Target, a DUF3237 domain-containing protein from Roseburia: MEVLKLYIHVNGCEKVESECATVQMISFDGRCDGDYFRGEILPGGVDTQIYYKDQPSKLSARYLVQGIDHTGRGCRIFIENNGIMYDGETITRPVIYTDSIALKWMETASMHGTLTVVEGQPVITIYTDKNKNSGKGGKGSAT

Starting binder, a 113-residue nanobody: EVQLVESGGGVVQPGGSLRLSCVASRIDYDLNRMAWYRQTPGNQRDWLATILFNGGRYYADSVKGRFTVSRDNAKNTVYLQMNSLRPEDTALYYCRDEIREYWGQGTLVTVSS

This is the structural model for those sequences.
Amino acid sequence: MEVLKLYIHVNGCEKVESECATVQMISFDGRCDGDYFRGEILPGGVDTQIYYKDQPSKLSARYLVQGIDHTGRGCRIFIENNGIMYDGETITRPVIYTDSIALKWMETASMHGTLTVVEGQPVITIYTDKNKNSGKGGKGSAT
Amino acid sequence: EVQLVESGGGVVQPGGSLRLSCVASRIDYDLNRMAWYRQTPGNQRDWLATILFNGGRYYADSVKGRFTVSRDNAKNTVYLQMNSLRPEDTALYYCRDEIREYWGQGTLVTVSS
């Protein structure tokens, strides 16, 4: 079940390349939409990607969103989206904390994230794993 | 300062193929997230394809299955392979650096019946 959709605006990238890995720190902002929450991605979001030469590459994106939950109350959501990049595919598992009473269940729910591009814009979708056998098959999802 | 330069445009018959290239003007400019767009007169630029640094490829529905985006990091070049071309593919084609928001100058593709 889709719970968050994040429309990403990339605004920077810093990189270092070593013999073992390439590290990219991708700065972004944007907005968040969905049935449970609507808001904006606050400044300071960074997606740190580590590309290893001989093992699957990793990412960790850390950011805050600020907006209104589905009960109409203002809140913030912290998201640390951790994942593995392999063969052009990205599979993530988000860690979420929030000051929203209505969305507190996101702190303990089993979730995953996917990446796509829509009209040239990167879009991250976060799902709960509630419907393991009957759910829509997201790219890189496994439950 | 960097310039993105598209090439490979031209005139082709319907059903034909073309390969477009996009290069950066500086050898120390690392291509990262790169995209192809096209534009017809009087319209906004339409997104066609994106290639990520990790090799992830994404396509607009209008070109999926016919167009392939690729990259050659040794040549600092991104490509758009266009197959099964149709008259409606006639447009000015641009590459774009999606991180820095730089556009190329465009290369014209004409598919004439």
């Amino acid at each position: 079940m889709e719970v968050l959709k994040l429309y990403i605006h990339v605004n920077g990238c810093e990189k270092v390349e070593s013999e073992c890995a390439t590290v990219q720190m991708i700065s972004f902002d944007g907005r968040c939409d969905g049935d449970y929450f609507r808001g904006e991605i606050l400044p300071g979001g960074v997606d740190t990607q580590i590309y290893y030469k001989d093992q699957p590459s990793k990412l960790s994106a850390r950011y805050l969103v600020q907006g209104i939950d589905h009960t109409g109350r203002g809140c913030r959501i912290f998201i640390e989206n951790n994942g593995i990049m392999y063969d052009g595919e990205t599979i993530t598992r988000p860690v979420i904390y929030t000051d929203s009473i209505a969305l507190k269940w996101m702190e303990t729910a089993s979730m995953h994230g996917t990446l796509t591009v829509v009209e040239g814009q990167p879009v991250i979708t976060i799902y709960t794993d509630k419907n393991k056998n009957s759910g829509k098959g997201g790219k890189g999802s496994a439950t | 300062e960097v310039q993105l330069v598209e090439s490979g445009g031209g005139v082709v018959q319907p059903g034909g193929s073309l390969r477009l290239s996009c290069v950066a003007s500086r050898i120390d400019y690392d291509l990262n997230r790169m995209a192809w767009y096209r534009q017809t007169p009087g319209n906004q630029r339409d997104w066609l394809a994106t290639i990520l640094f990790n090799g992830g490829r994404y396509y607009a529905d209008s070109v999926k299955g016919r167009f392939t985006v690729s990259r050659d990091n040794a040549k600092n070049t991104v490509y758009l392979q266009m197959n099964s071309l149709r008259p409606e593919d006639t447009a000015l084609y641009y590459c774009r650096d999606e991180i820095r928001e730089y556009w190329g100058q465009g290369t014209l593709v004409t598919v004439s019946s």

The site lies mostly on the target's strands. The binder's CDR1 meets target Lys15 and Gln24, CDR3 meets the stretch from His9 to Cys13, and CDR2 meets Thr22, Gln24, Tyr51, Met85, Thr116 and Val117. Framework Trp47 rests on target Val117, Glu119 and Gly120. Residues are numbered sequentially along each chain, with no antibody scheme. All structures and binding effects here are computed, not measured. Each mutant is compared with the baseline, the best design so far.

What does leucine in place of the binder's Gly56, a CDR2 residue that grazes target Gly88, do to predicted affinity? It raises it, and this mutant becomes the baseline. Leucine packs against Gly88, probably covering loop surface that glycine left open. Binder Asp30 loses its packing on target Lys15 but keeps the salt bridge.

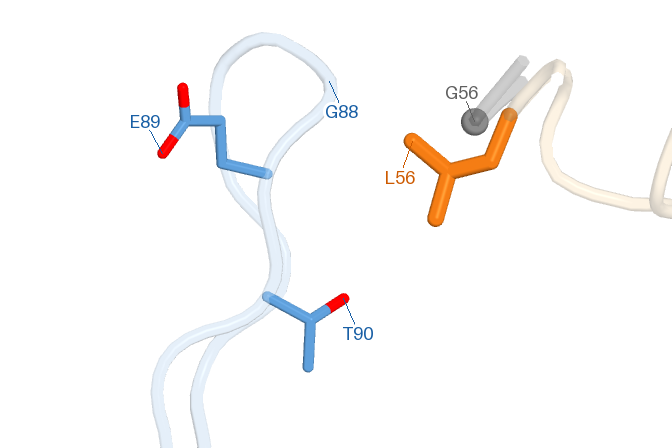
Leucine in place of Gly56 near target Gly88, Glu89 and Thr90, with the old residue gray, the new one orange and the target's residues blue. Throughout, dashed lines are the polar contacts of just the one model drawn; the text goes by what most predictions agree on, which may be fewer bonds.

The binder's Arg33, in CDR1, only brushes target Pro122. How does tyrosine in its place affect computed binding strength? Strength increases, and the substitution is kept. The ring packs on target Val10 and Pro122, nonpolar partners that likely suit it better than a charged arginine. Binder Phe53 meanwhile loses contact with target Thr22.

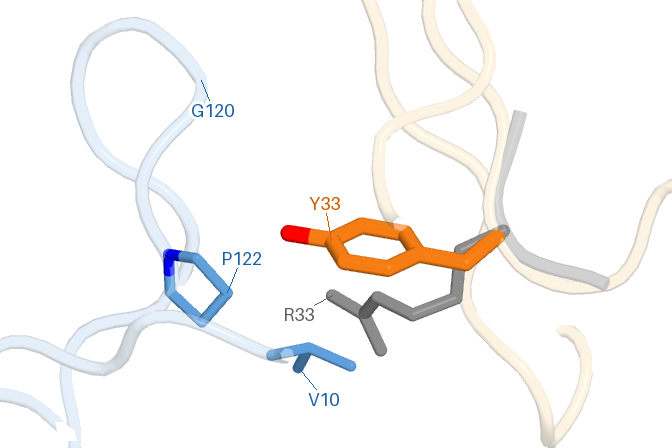
Tyrosine in place of Arg33, with target Val10, Gly120 and Pro122.

Is glutamate in place of the binder's Asp30, the CDR1 partner of target Lys15, a favorable change? No, it is predicted to be unfavorable, and aspartate stays. Glutamate makes the same salt bridge, so the contacts leave the decline unexplained.

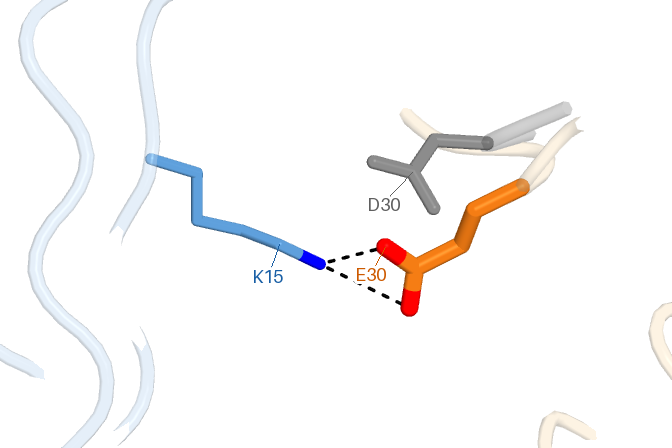
Glutamate in place of Asp30, with target Lys15.

With leucine in place of Tyr33, which packs on target Val10 and Pro122, does the binder hold on any differently? Yes, its predicted hold is far weaker, so tyrosine remains. The mutant cannot be placed reliably on the target. Nonpolar character alone seems insufficient here, and the ring's reach and flat face may be what count.

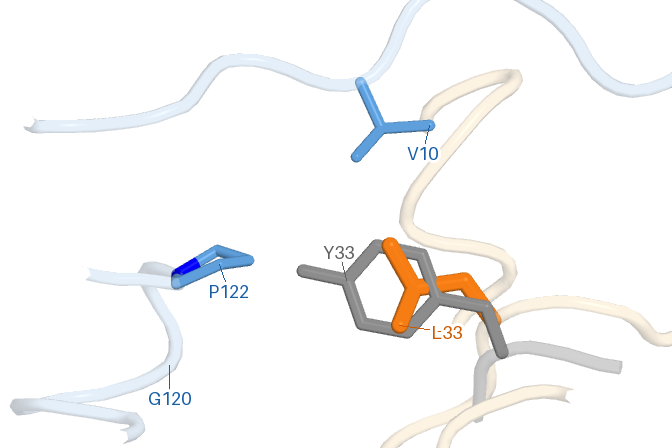
Leucine in place of Tyr33, with target Val10, Gly120 and Pro122.

Would the binder grip more firmly with valine in place of Leu56, which rests against target Gly88? No, less firmly in the prediction, and leucine is retained. Valine hardly reaches Gly88. Like glycine, it is probably too short to pack against this loop.

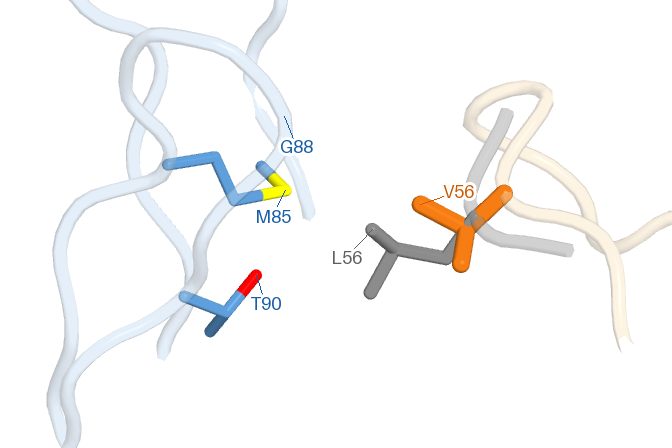
Valine in place of Leu56, with target Met85, Gly88 and Thr90.

The binder's Leu52, in CDR2, makes only glancing contact with target Leu115. Is valine in its place likely to hurt the interaction? Yes, it is predicted to hurt badly, and the baseline stands. No dependable binding arrangement emerges. Shortening a side chain that only just reaches the target may leave a gap or unsettle CDR2.

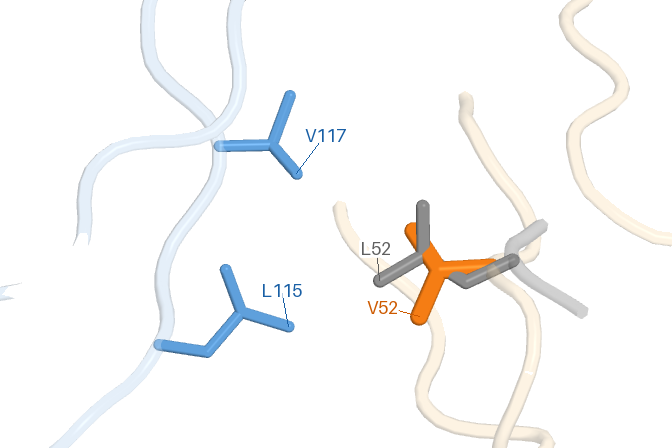
Valine in place of Leu52, with target Leu115 and Val117.

In the current model, the binder's Phe53 has shifted to lie on target Val10, Cys13 and Ile26. What does valine in its place do to predicted affinity? It lowers it sharply, so phenylalanine stays. The mutant's position on the target is uncertain, but a small branched side chain presumably cannot cover the surface that the ring spans.

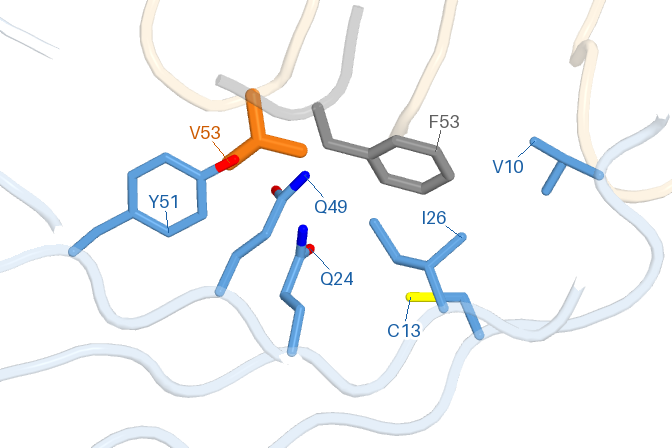
Valine in place of Phe53, with target Val10, Cys13, Gln24, Ile26, Gln49 and Tyr51.

How does leucine in place of the binder's Glu101, a CDR3 residue hydrogen-bonded to target His9, affect binding strength? Computed strength falls steeply, and the substitution is dropped. There is no trustworthy model of this complex. Leucine's side chain cannot form hydrogen bonds, which suggests that the polar link to His9 matters.

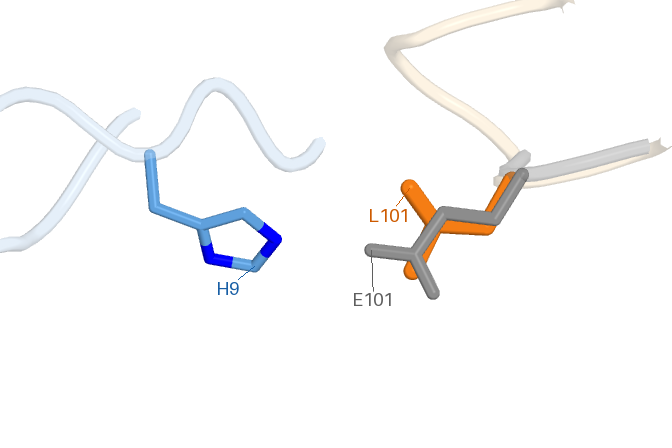
Leucine in place of Glu101, with target His9.

The binder's Tyr58, in CDR2, packs along target Leu115, Thr116 and Val117 and hydrogen-bonds to the Leu115 backbone. Is isoleucine in its place favorable? No, it is predicted to be strongly unfavorable, and tyrosine is kept. The mutant finds no convincing placement. Isoleucine offers neither a broad ring nor a hydroxyl, and either loss could contribute.

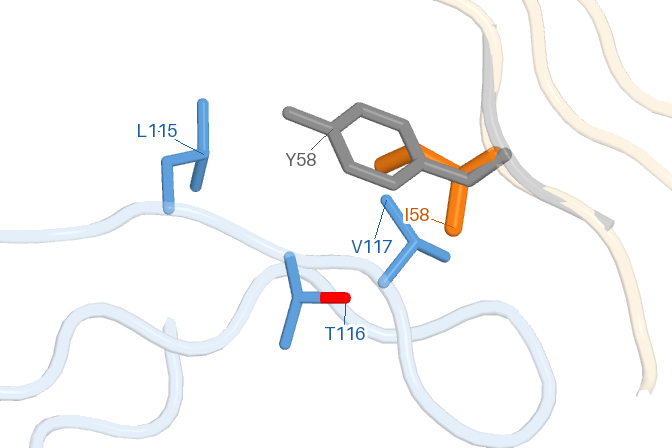
Isoleucine in place of Tyr58, laid onto the earlier design's pose, with target Leu115, Thr116 and Val117.

With phenylalanine in place of Leu52, which just grazes target Leu115, does the binder hold on differently? Yes, it is predicted to hold better, and this mutant becomes the baseline. The ring packs on both Leu115 and Val117. It probably fills nonpolar space that leucine left open, consistent with the poor showing of the smaller valine.

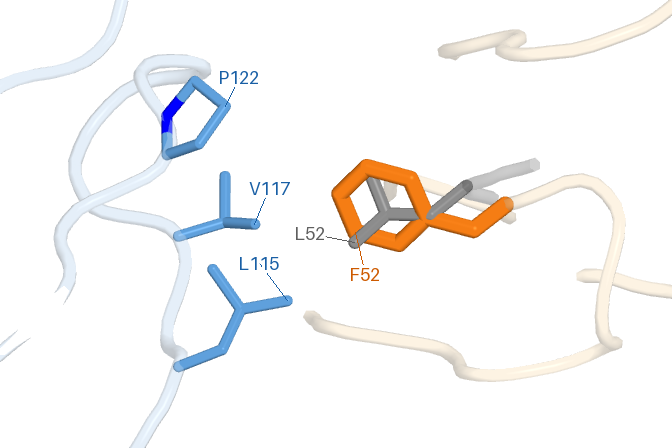
Phenylalanine in place of Leu52, with target Leu115, Val117 and Pro122.

On this baseline, would the binder grip more firmly with glutamate in place of Asp30, still paired with target Lys15? No, about as firmly in the prediction, so aspartate remains. The salt bridge persists, glutamate comes near the like-charged target Glu17, and binder Ile99 gains packing on target Val10. These effects may offset each other. In neither background does the longer acid help.

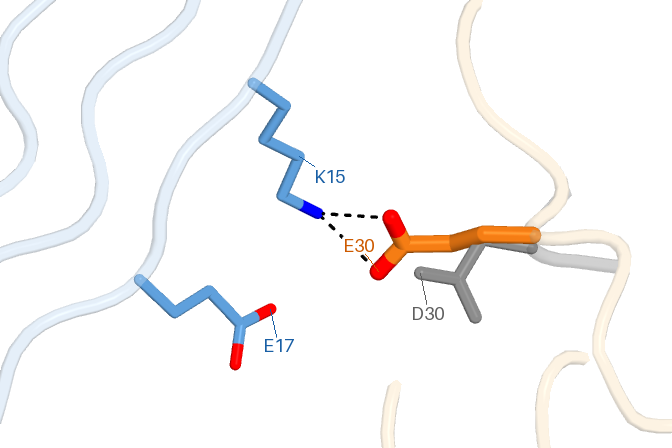
Glutamate in place of Asp30, with target Lys15 and Glu17.

Is asparagine in place of the binder's Glu98, a CDR3 residue that skims target Val10 and Gly120, likely to hurt the interaction? No, predicted binding stays about the same, and the baseline is unchanged. Asparagine only skims Val10. With so little contact, the charge here seems to contribute little.

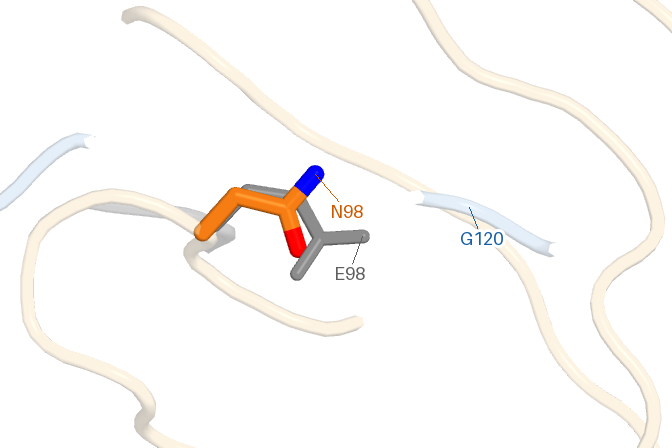
Asparagine in place of Glu98, with target Gly120.

What does glutamine in place of the binder's Tyr58, with its backbone hydrogen bond and its packing from target Leu115 to Val117, do to predicted affinity? It lowers it greatly, and tyrosine stays. Glutamine keeps the hydrogen bond and the packing on Thr116 and Val117, but no longer packs on Leu115. The rest of CDR2 shifts: Thr50 leaves target Val117, Phe52 gains Pro122, and Phe53 trades Gln24 and Tyr51 for Cys13 and Ile26. Taken with the isoleucine result, this suggests that the ring helps seat the loop.

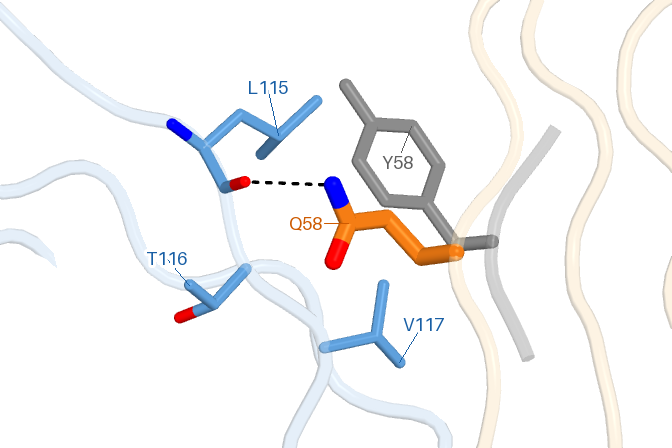
Glutamine in place of Tyr58, with target Leu115, Thr116 and Val117.

The binder's Asn54, in CDR2, packs on target Tyr51 and Met85. How does aspartate in its place affect binding strength? Computed strength decreases greatly, so asparagine is retained. Aspartate keeps Tyr51 but loses Met85, while binder Ile99 gains target Val10. The two side chains are nearly the same shape, so the likely cost is a negative charge against a largely nonpolar patch.

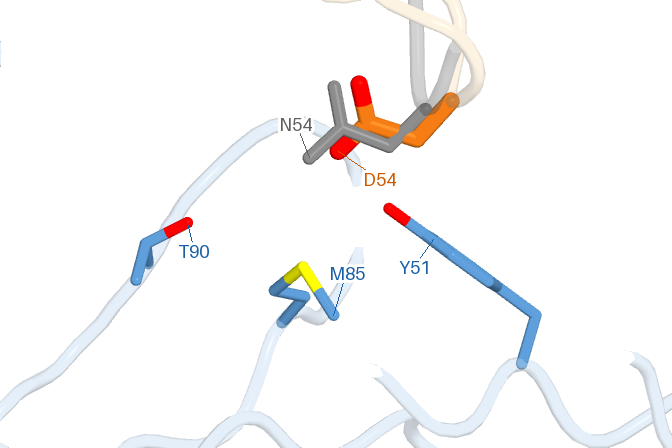
Aspartate in place of Asn54, with target Tyr51, Met85 and Thr90.

Is tyrosine in place of the binder's Phe52, which packs on target Leu115 and Val117, a favorable change? No, the prediction is unfavorable, and phenylalanine stays. Tyrosine keeps Leu115, but both it and binder Thr50 lose Val117. Binder Tyr33 gains packing on target Ile26 and a hydrogen bond to Gln49, and Ile99 gains Val10, yet these do not compensate. The added hydroxyl probably fits poorly in this nonpolar spot.

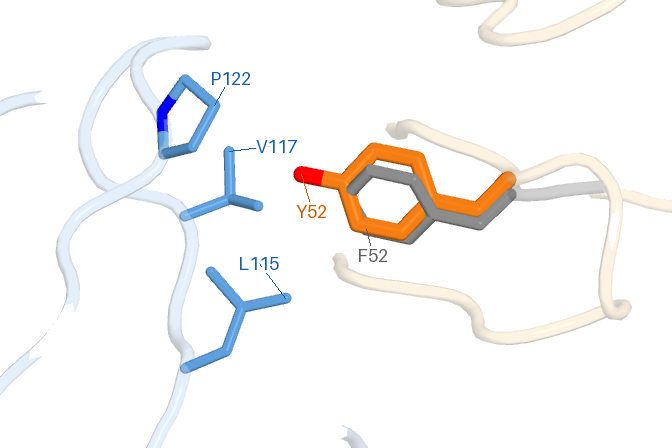
Tyrosine in place of Phe52, with target Leu115, Val117 and Pro122.

The best design overall carries Tyr33, Phe52 and Leu56. It is predicted to bind far better than the starting nanobody, with moderate confidence in the modelled interface.

Final binder: EVQLVESGGGVVQPGGSLRLSCVASRIDYDLNYMAWYRQTPGNQRDWLATIFFNGLRYYADSVKGRFTVSRDNAKNTVYLQMNSLRPEDTALYYCRDEIREYWGQGTLVTVSS

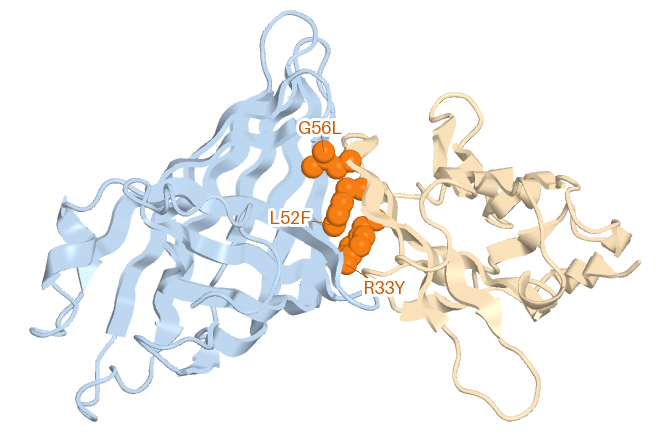
The final complex, with the target pale blue, the binder pale orange and the side chains that differ from the start as orange spheres.

What does this target want from a binder? The predictions favor aromatic rings at four binder positions: tyrosine at 33 against target Val10, phenylalanine at 52 against Leu115 and Val117, phenylalanine at 53 against Thr22, Gln24 and Tyr51 (though its partners vary between models), and tyrosine at 58 along Leu115 to Val117. They also favor leucine at 56, although its packing on target Gly88 is not evident in the final model.

Among the binder's polar residues, they favor Glu101 for target His9, Asp30 for Lys15, and neutral Asn54 beside Tyr51 and Met85. Position 98 tolerates asparagine. Binder Asn32, Trp47, Thr50 and Ile99 also make contacts but were never varied. The changes to avoid are smaller side chains at the aromatic positions or at 56, a hydroxyl on the ring at 52, a negative charge at 54, and a nonpolar residue at 101.